Engineer: One arginine on the target, a bacterial DNA-binding response regulator, forms a salt bridge with our minibinder while hydrophobic side chains crowd around it.

The target sequence is: MQKKVKIVIVEDEPISTAYLKKLIRETEIEHEIVAELDSVSDSVLFFGSDTEYDIIFMDIHLGDGTCFEILNTIKISKPIIFCTTFDTYAIEAFNYNSIDYILKPAKLNDIEDALSKYYSIKKVEEESYAHRMGKMMDTIAPKSYKKRFLIRTENKLNLVDVHNICCIYSEDGHTHLVDKSGKEYVIDFTLEKLEELLNPEFFFRINRKLTLNIDEIKSVEDYPNNRLIVELEHPVDLELVVSRNRVKDFKNWLKGIL

The starting binder is: SEKDRVTPLDRNLFMMIFLAVAYNKGFTPQSVLDPENANRFLREIRRVEKEVGFTDKKIEVGMEMGKKFVEAMKKKARQ

Predicted starting complex, target first:
């Protein structure tokens, strides 16, 4: 007795989505399309939720970014079948015994072969894959700066654009992100790691415990012992002191010199 | 042994590694025409394959796939 396959489709072109759904219906495999996602942003929200699914059909390029922006933002633990117009060199490398990379336009046999391979995957194999997928993404540093955070608070998922951050501070081994509305979120990054991930044009670490967004700086004043103190446009209950050894670099950063 | 057998999900993950390394580290079809950059790519995918916990025997398969990926990139650059 065949198990019903729960499928997610990530594709920004409605005609392409409709065609893929048609091909999936033409297979012998009992299925349910649980989500049709057309953007990086919607995908991050969906994959960050608790909605169950088994397999993802995913285009590499979407209107607001690439699939790697999704993978860099949230952990995906289920197999991905790429279905894309972007060719081609991966297909030549993997055309035998690989889990599928389907060049558009997809053909019925491509879909049948991909689903058949994934239908028989054992639970143990899925768990090993999920662990390694997570570790792979943690191991590979992204080329571009981080654009957003997905943060769970109570039973709500929050998608926070980095442009809406006022400051980030470390307290009691936790990193706190403060947005322009004054709302705080705990995030699973150190300030050291964030220096690598955030665009240094906009973010500067003023001391061991604090990183600021340049767009939020209202004023800068002298502070004892050759230091500086910063006032933000959106006040926070923190003493924003630039440490003495960072003052020169901070001043250069304010002038647009990195 | 059973733990050295390369599964369909292992092959999928090798492909994910190649694509993620190429995208995140800036390797392009044009750049790998330079043998030094091709070697850098291959060293980076080997490093990632070790970090994710593949056995040496599985890494041998992943590296052969990686060499084919480099050759495919070179072919695209020449089009």
């Amino acid at each position: 007795m065949q198990k019903k396959v729960k499928i997610v489709i990530v594709e920004d072109e409605p005609i392409s989505t409709a065609y893929l759904k048609k091909l999936i219906r033409e297979t012998e495999i009992e299925h349910e399309i649980v989500a049709e996602l057309d953007s990086v942003s919607d995908s991050v929200l969906f994959f960050g939720s608790d909605t169950e699914y088994d397999i993802i059909f995913m285009d590499i390029h979407l209107g607001d970014g690439t699939c790697f922006e999704i993978l860099n933002t949230i952990k995906i633990s289920k197999p991905i079948i790429f279905c894309t117009t972007f060719d081609t060199y991966a297909i030549e490398a993997f055309n035998y015994n690989s889990i599928d990379y389907i060049l558009k336009p997809a053909k019925l046999n491509d879909i049948e072969d991909a689903l058949s391979k994934y239908y028989s995957i054992k639970k143990v194999e899925e768990e090993s894959y999920a662990h390694r997928m997570g570790k792979m993404m943690d191991t590979i540093a992204p080329k571009s700066y981080k654009k957003r955070f997905l943060i769970r608070t109570e039973n709500k998922l929050n998608l926070v654009d980095v442009h809406n951050i006022c400051c980030i501070y470390s307290e009691d081994g936790h990193t706190h992100l403060v947005d322009k509305s004054g709302k705080e979120y705990v995030i699973d990054f150190t300030l050291e790691k964030l220096e690598e991930l955030l665009n240094p044009e906009f973010f500067f670490r003023i001391n061991r415990k604090l990183t600021l967004n340049i767009d939020e700086i209202k004023s800068v004043e002298d502070y004892p012992n050759n230091r500086l103190i910063v006032e933000l446009e959106h006040p926070v209950d923190l003493e924003l002191v630039v440490s003495r050894n960072r003052v020169k670099d901070f001043k250069n950063w304010l002038k647009g010199i990195l | 042994s059973e733990k050295d057998r390369v599964t369909p999900l292992d092959r999928n993950l090798f492909m994910m590694i190649f694509l993620a390394v190429a995208y995140n580290k800036g390797f392009t079809p044009q750049s790998v025409l330079d043998p030094e950059n091709a070697n850098r790519f291959l060293r980076e995918i080997r490093r990632v394959e070790k970090e994710v916990g593949f056995t040496d025997k599985k890494i041998e398969v992943g590296m052969e796939m990686g060499k084919k990926f480099v050759e495919a990139m070179k072919k695209k650059a020449r089009q």

Analyst: That is target Arg132, beside the largely hydrophobic surface where binder helix 1 lies. All structures and binding effects here are computed, not measured.

Engineer: The first candidate changes helix 1 leucine 9 to arginine and isoleucine 17 to valine. Leu9 nestles among target Pro79, Tyr118, Ile121, Glu125 and Tyr129, and Ile17 touches target Met136. Would binding be worse or better?

Analyst: Worse, in the prediction, so the start remains the current lead. Arg9 pairs with target Asp100 but sits near positive Lys117, while Val17 still reaches Met136. Charge in a greasy pocket may be costly, though either swap could be responsible.

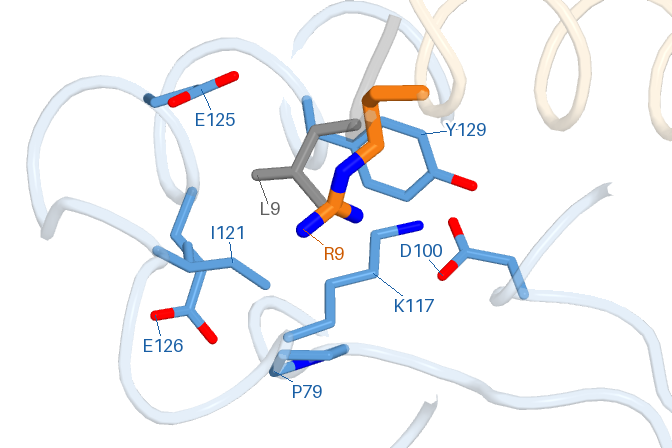
Leucine 9 to arginine near target Asp100, Lys117 and Tyr129, with the old side chain gray, the new one orange and target residues blue. Throughout, dashed lines are the polar contacts of just the one model drawn; the text counts only contacts that most of the models share.

Engineer: Predict the consequence of arginine 11 to isoleucine with lysine 76 to glutamate. Arg11 in helix 1 grazes target Asn97, and Lys76 in helix 4 bridges to target Asp87 and touches Tyr89.

Analyst: Probably no change in engagement, and neither is kept. Ile11 stays peripheral. Glu76 faces the like charge of Asp87 but hydrogen-bonds to the target Ala90 backbone, which may compensate.

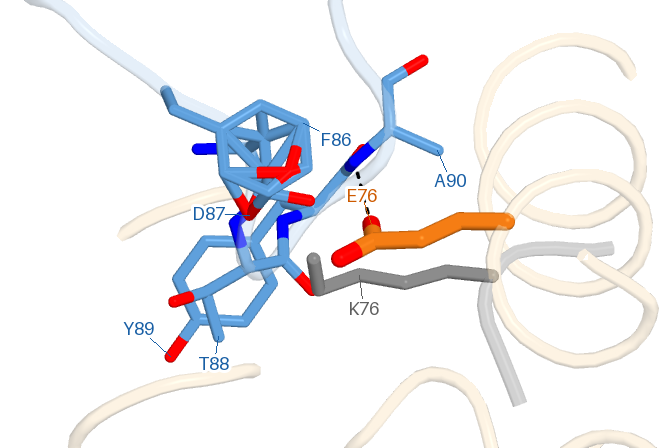
Lysine 76 to glutamate, with target Asp87, Tyr89 and Ala90.

Engineer: What is the expected outcome of leucine 19 to glycine? This helix 1 leucine rests against target Phe68 and Phe82.

Analyst: Likely impaired relative to the current lead. Glycine hardly reaches the target, so it presumably leaves a hollow between the rings, and it may also loosen the helix.

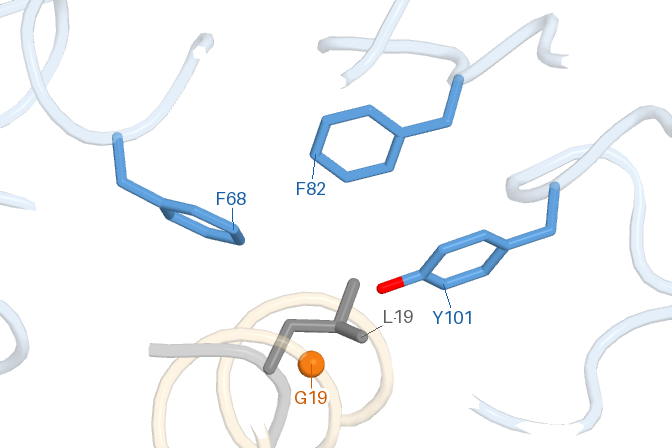
Leucine 19 to glycine, with target Phe68, Phe82 and Tyr101.

Engineer: In helix 1, Asn12 hydrogen-bonds to target Tyr118, Tyr129 and the Ile80 backbone, and Met15 touches target Phe94 and Tyr101. Does asparagine 12 to histidine with methionine 15 to phenylalanine hurt?

Analyst: No, predicted binding is essentially unchanged, and the lead stays. His12 keeps the bonds to Ile80 and Tyr129 but loses Tyr118. Phe15 settles against target Phe82, Ile91, Ile99 and Tyr101, perhaps offsetting that loss.

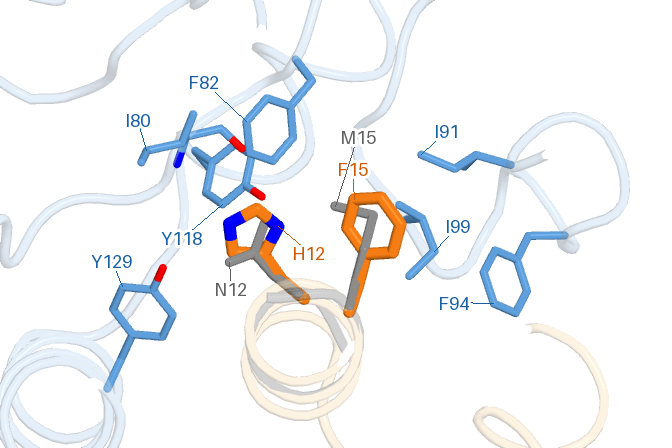
Asparagine 12 to histidine and methionine 15 to phenylalanine, with target Ile80, Phe82 and Tyr129.

Engineer: Should valine 21 to isoleucine and phenylalanine 69 to valine go into affinity maturation? Val21 in helix 1 meets target Ile140, and Phe69 in helix 4 covers target Tyr89, Ala90 and Phe94.

Analyst: Yes, the pair is predicted to boost binding, and this becomes the current lead. Ile21 still meets Ile140, Val69 retains only Phe94, and binder Ala20 gains target Met136. The helices may seat more snugly, but neither swap can be credited alone.

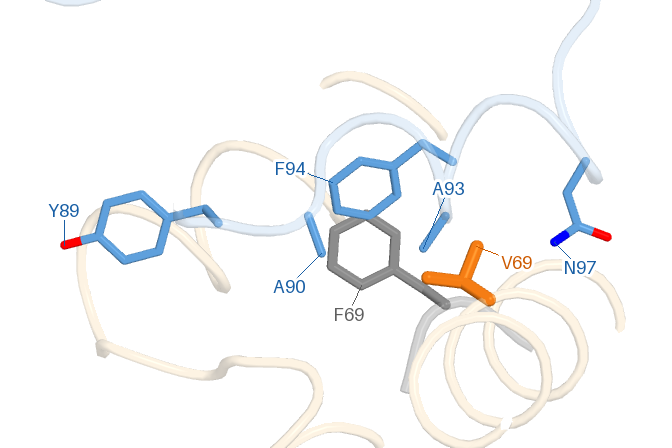
Phenylalanine 69 to valine, with target Tyr89, Ala90 and Phe94.

Engineer: Would arginine 11 to phenylalanine with phenylalanine 54 to aspartate make binding worse or better? Arg11 brushes target Asp100, and Phe54, in a binder loop, leans on target Arg132.

Analyst: Far worse, by prediction. No reliable bound arrangement emerges, so there are no new contacts to read. Losing the ring beside Arg132 is one possible cause.

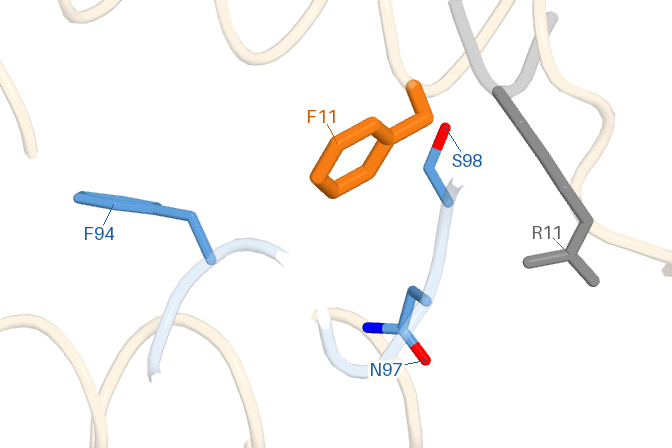
Arginine 11 to phenylalanine, with target Phe94, Asn97 and Ser98.

Engineer: Predict the effect of methionine 15 to asparagine with glutamate 51 to valine. Met15 now touches target Phe82, Asp100 and Tyr101. Glu51 in helix 3 touches target Thr139, and its backbone bonds to Lys135.

Analyst: Probably stronger engagement, and both swaps join the current lead. Asn15 hydrogen-bonds to Asp100 and, through its backbone, to Tyr101. Val51 stays on Thr139, which binder Arg47 and Val48 now also reach. Either region could supply the gain.

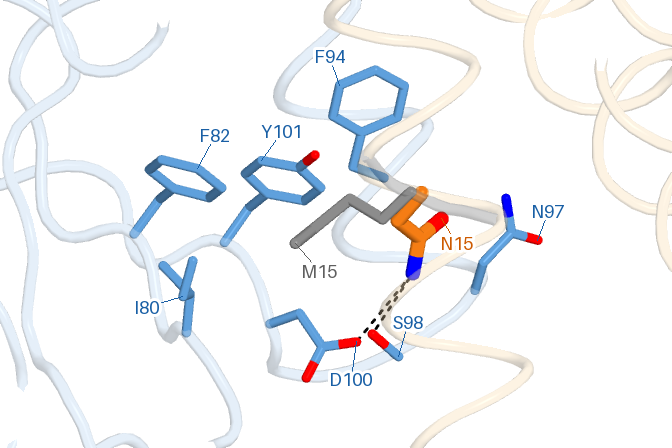
Methionine 15 to asparagine, with target Asn97, Asp100 and Tyr101.

Engineer: Give the expected outcome of arginine 47 to valine, at the helix 3 residue now hydrogen-bonded to target Thr139.

Analyst: Likely comparable to the lead, which keeps its arginine. Val47 makes no lasting contact with the target, suggesting that the bond is worth little, as is common where water can compete.

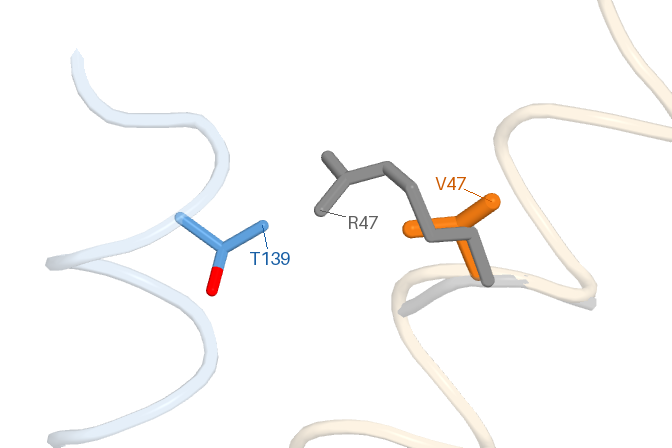
Arginine 47 to valine, with target Thr139.

Engineer: Does phenylalanine 18 to tyrosine with leucine 19 to glutamine hurt? In helix 1, Phe18 touches target Phe94, and Leu19 sits among target Ile60, Phe68, Phe82, Phe94 and Tyr101.

Analyst: Yes, it hurts predicted binding badly. Tyr18 keeps Phe94, but Gln19 loses Ile60, Phe68 and Tyr101. A polar amide probably suits this pocket poorly, consistent with the glycine result, although the tyrosine may contribute.

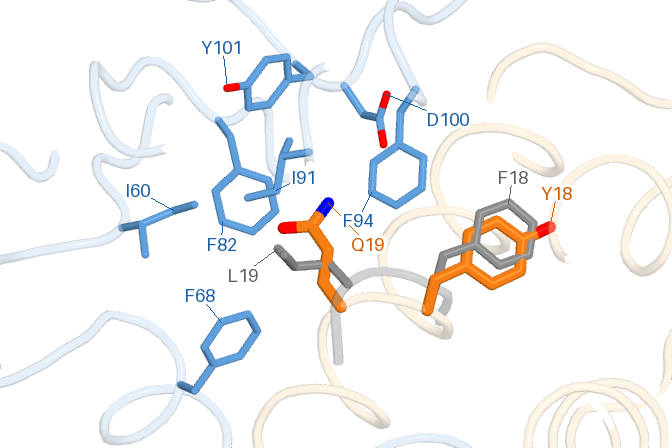
Leucine 19 to glutamine and phenylalanine 18 to tyrosine, with target Phe68, Phe82 and Phe94.

Engineer: Should asparagine 24 to tyrosine go forward? Asn24, late in helix 1, lies against target Ile140 and Pro142.

Analyst: Yes, it seems to boost modelled binding, and this candidate becomes the current lead. Tyr24 keeps those neighbors and adds target Phe68, Met137 and Ala141. The ring probably covers hydrophobic surface that the short amide cannot reach.

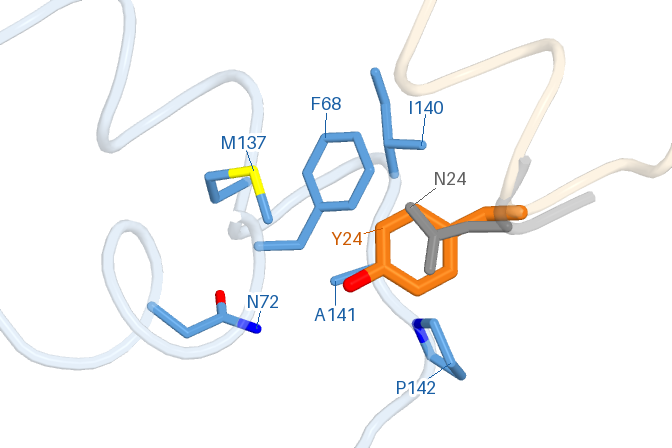
Asparagine 24 to tyrosine, with target Phe68, Met137, Ile140 and Pro142.

Engineer: Would alanine 20 to methionine with glycine 53 to glutamine be worse or better? Ala20 in helix 1 faces target Phe68, Met136 and Ile140, and the loop backbone at Gly53 bonds to target Arg132.

Analyst: Worse, as computed. Met20 reaches target Met137 while binder Tyr24 loses it, and Gln53 adds a hydrogen bond to target Lys135. Methionine may compete with the tyrosine for room, or the loop may need glycine's flexibility.

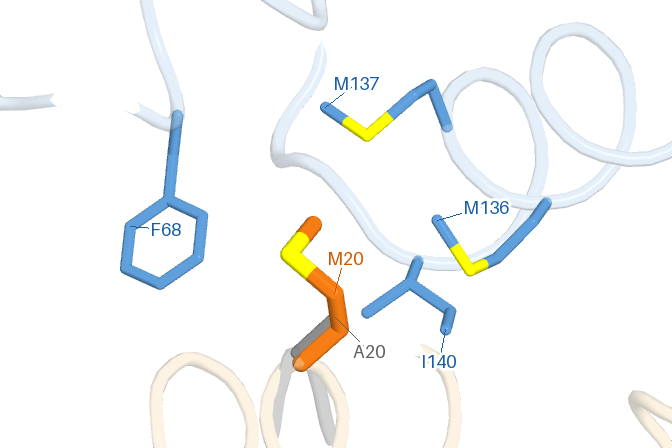
Alanine 20 to methionine, with target Phe68, Met136, Met137 and Ile140.

Engineer: Predict the consequence of leucine 9 to phenylalanine with alanine 72 to isoleucine. Leu9 occupies its pocket by target Tyr118, Glu126 and Tyr129, and Ala72 in helix 4 touches target Ala93.

Analyst: Probably much weaker engagement. Phe9 loses Tyr118 and Glu126, while Ile72 stays on Ala93. Both swaps add bulk, so a poor fit at either position is plausible.

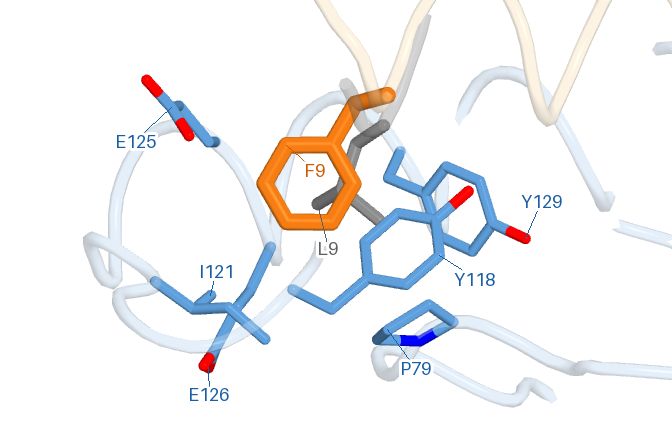
Leucine 9 to phenylalanine, with target Tyr118, Ile121 and Tyr129.

Engineer: What is expected from asparagine 12 to threonine? Asn12 now hydrogen-bonds to target Asp100, Tyr118, Tyr129 and the Ile80 backbone.

Analyst: Binding is likely impaired relative to the lead. Thr12 bonds to target Asp100 and Lys117 but gives up the bonds to Ile80 and both tyrosines. It seems too short to span a network that histidine largely preserves.

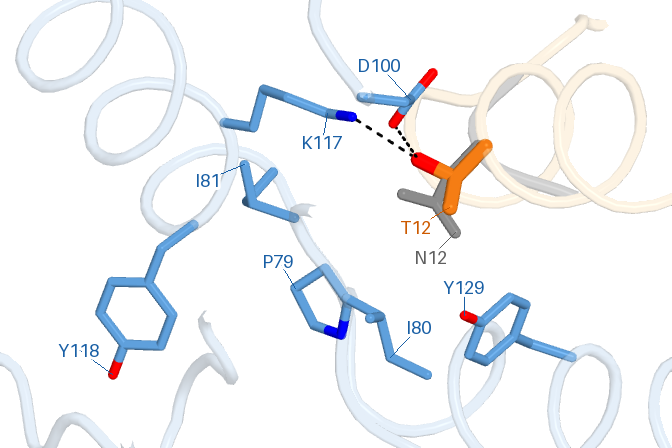
Asparagine 12 to threonine, with target Ile80, Asp100, Tyr118 and Tyr129.

Engineer: Does valine 52 to phenylalanine hurt? Val52 in helix 3 tucks against target Arg132, Lys135 and Met136, with a backbone bond to Arg132.

Analyst: Yes, predicted binding falls sharply. Phe52 keeps the same partners, but binder Val51 loses target Thr139 and binder Gly53 loses its bond to Arg132. The ring may push the neighboring chain out of place.

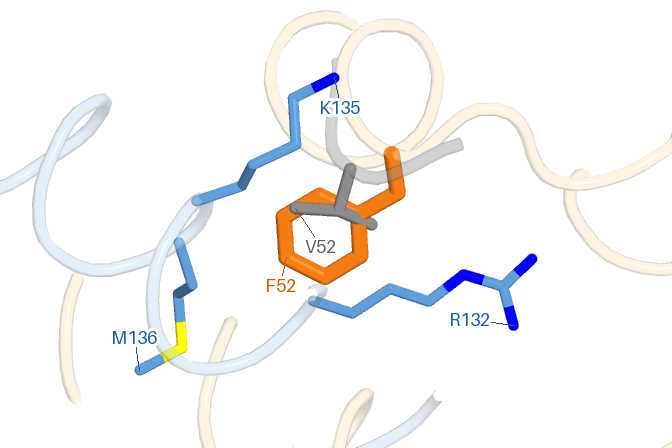
Valine 52 to phenylalanine, with target Arg132, Lys135 and Met136.

Engineer: Should valine 52 to threonine, in that same niche, go into maturation?

Analyst: No, it is predicted to undermine binding. Thr52 keeps the packing but loses its backbone bond, and the salt bridge from binder Asp10 to target Arg132 disappears. Since threonine is about valine's size, its polar hydroxyl is the likely problem.

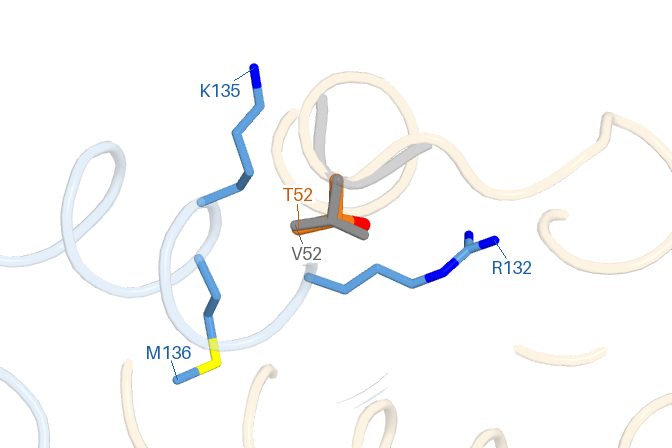
Valine 52 to threonine, with target Arg132, Lys135 and Met136.

Engineer: Would arginine 11 to glutamine with alanine 20 to arginine be worse or better? Arg11 skims target Asn97 and Asp100, and Ala20 still faces target Phe68, Met136 and Ile140.

Analyst: Worse, in the model. Gln11 bonds to target Lys117 and Arg20 to the target Met137 backbone, yet binder Tyr24 loses Met137, Ile140 and Ala141. As with methionine, a long side chain at position 20 appears to displace the tyrosine, though neither candidate isolates that swap.

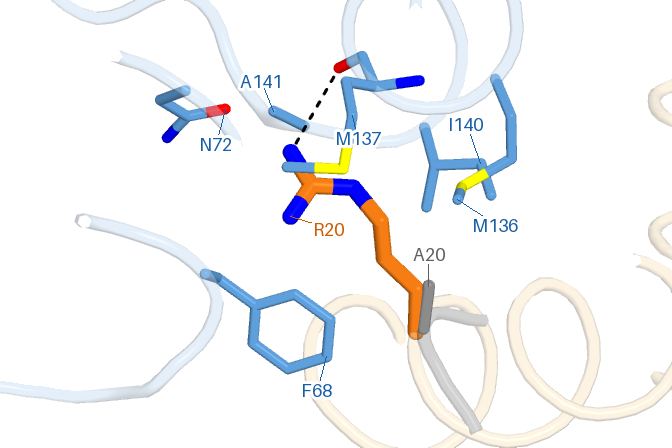
Alanine 20 to arginine, with target Phe68, Met137 and Ile140.

Engineer: Predict the effect of isoleucine 17 to alanine, where helix 1 meets target Met136.

Analyst: Probably far weaker engagement. Ala17 still touches Met136, while binder Pro8 and Asn12 lose packing against target Tyr118. The contacts hardly explain so large a drop. Isoleucine may fill space that supports the binder's fold as well as the interface.

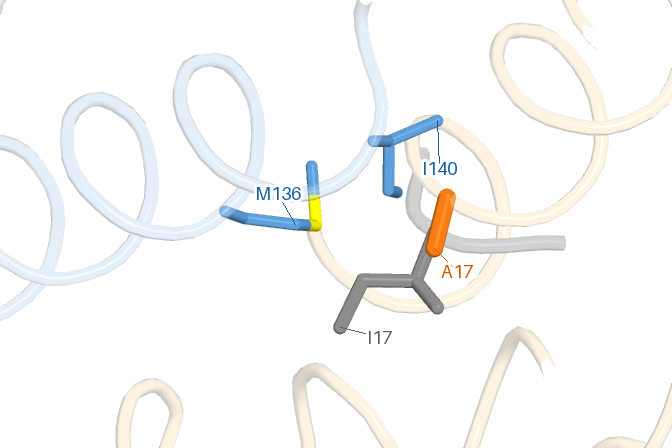
Isoleucine 17 to alanine, with target Met136 and Ile140.

Engineer: Give the expected outcome of asparagine 15 to leucine. Asn15 has its hydrogen bonds to target Asp100 and Tyr101.

Analyst: Likely comparable, so the lead stands. Leu15 simply rests against Asp100, which suggests that those bonds are dispensable.

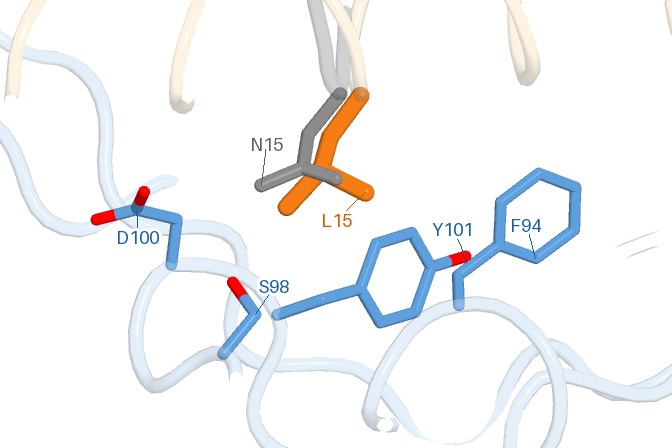
Asparagine 15 to leucine, with target Asp100 and Tyr101.

Engineer: Which candidate ranks best overall?

Analyst: The one combining methionine 15 to asparagine, valine 21 to isoleucine, asparagine 24 to tyrosine, glutamate 51 to valine and phenylalanine 69 to valine. Its predicted binding is far better than the start's, and its interface is modelled with confidence.

Its sequence is: SEKDRVTPLDRNLFNMIFLAIAYYKGFTPQSVLDPENANRFLREIRRVEKVVGFTDKKIEVGMEMGKKVVEAMKKKARQ

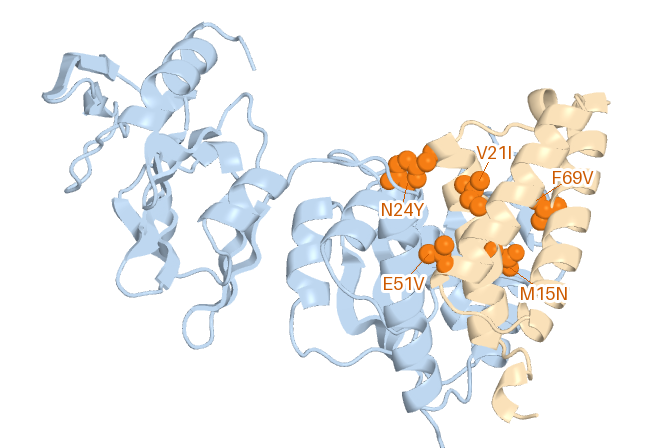
The final complex, with the target pale blue, the binder pale orange and side chains that differ from the start as orange spheres.

Engineer: What does this target want from a binder?

Analyst: The predictions favor a closely fitted, mostly hydrophobic helix 1. That means Leu9 in the pocket by target Tyr118 and Tyr129, a full-sized Ile17 on target Met136, Leu19 among the target's phenylalanines, and an aromatic ring at position 24 reaching target Phe68 and Met137. Position 12 prefers a polar side chain long enough to bond to the target Ile80 backbone, and position 20 is probably best left small. Beside target Arg132, they favor compact, nonpolar Val52, and possibly the ring of binder Phe54.

Binder positions 15, 47 and 76 appear more tolerant. The predictions argue against shrinking positions 17 or 19 and against bulk or polarity at 52. Less certainly, because those swaps come in pairs, they disfavor polarity at 19 and charge or bulk at 9 and 20, even when a new hydrogen bond or salt bridge forms.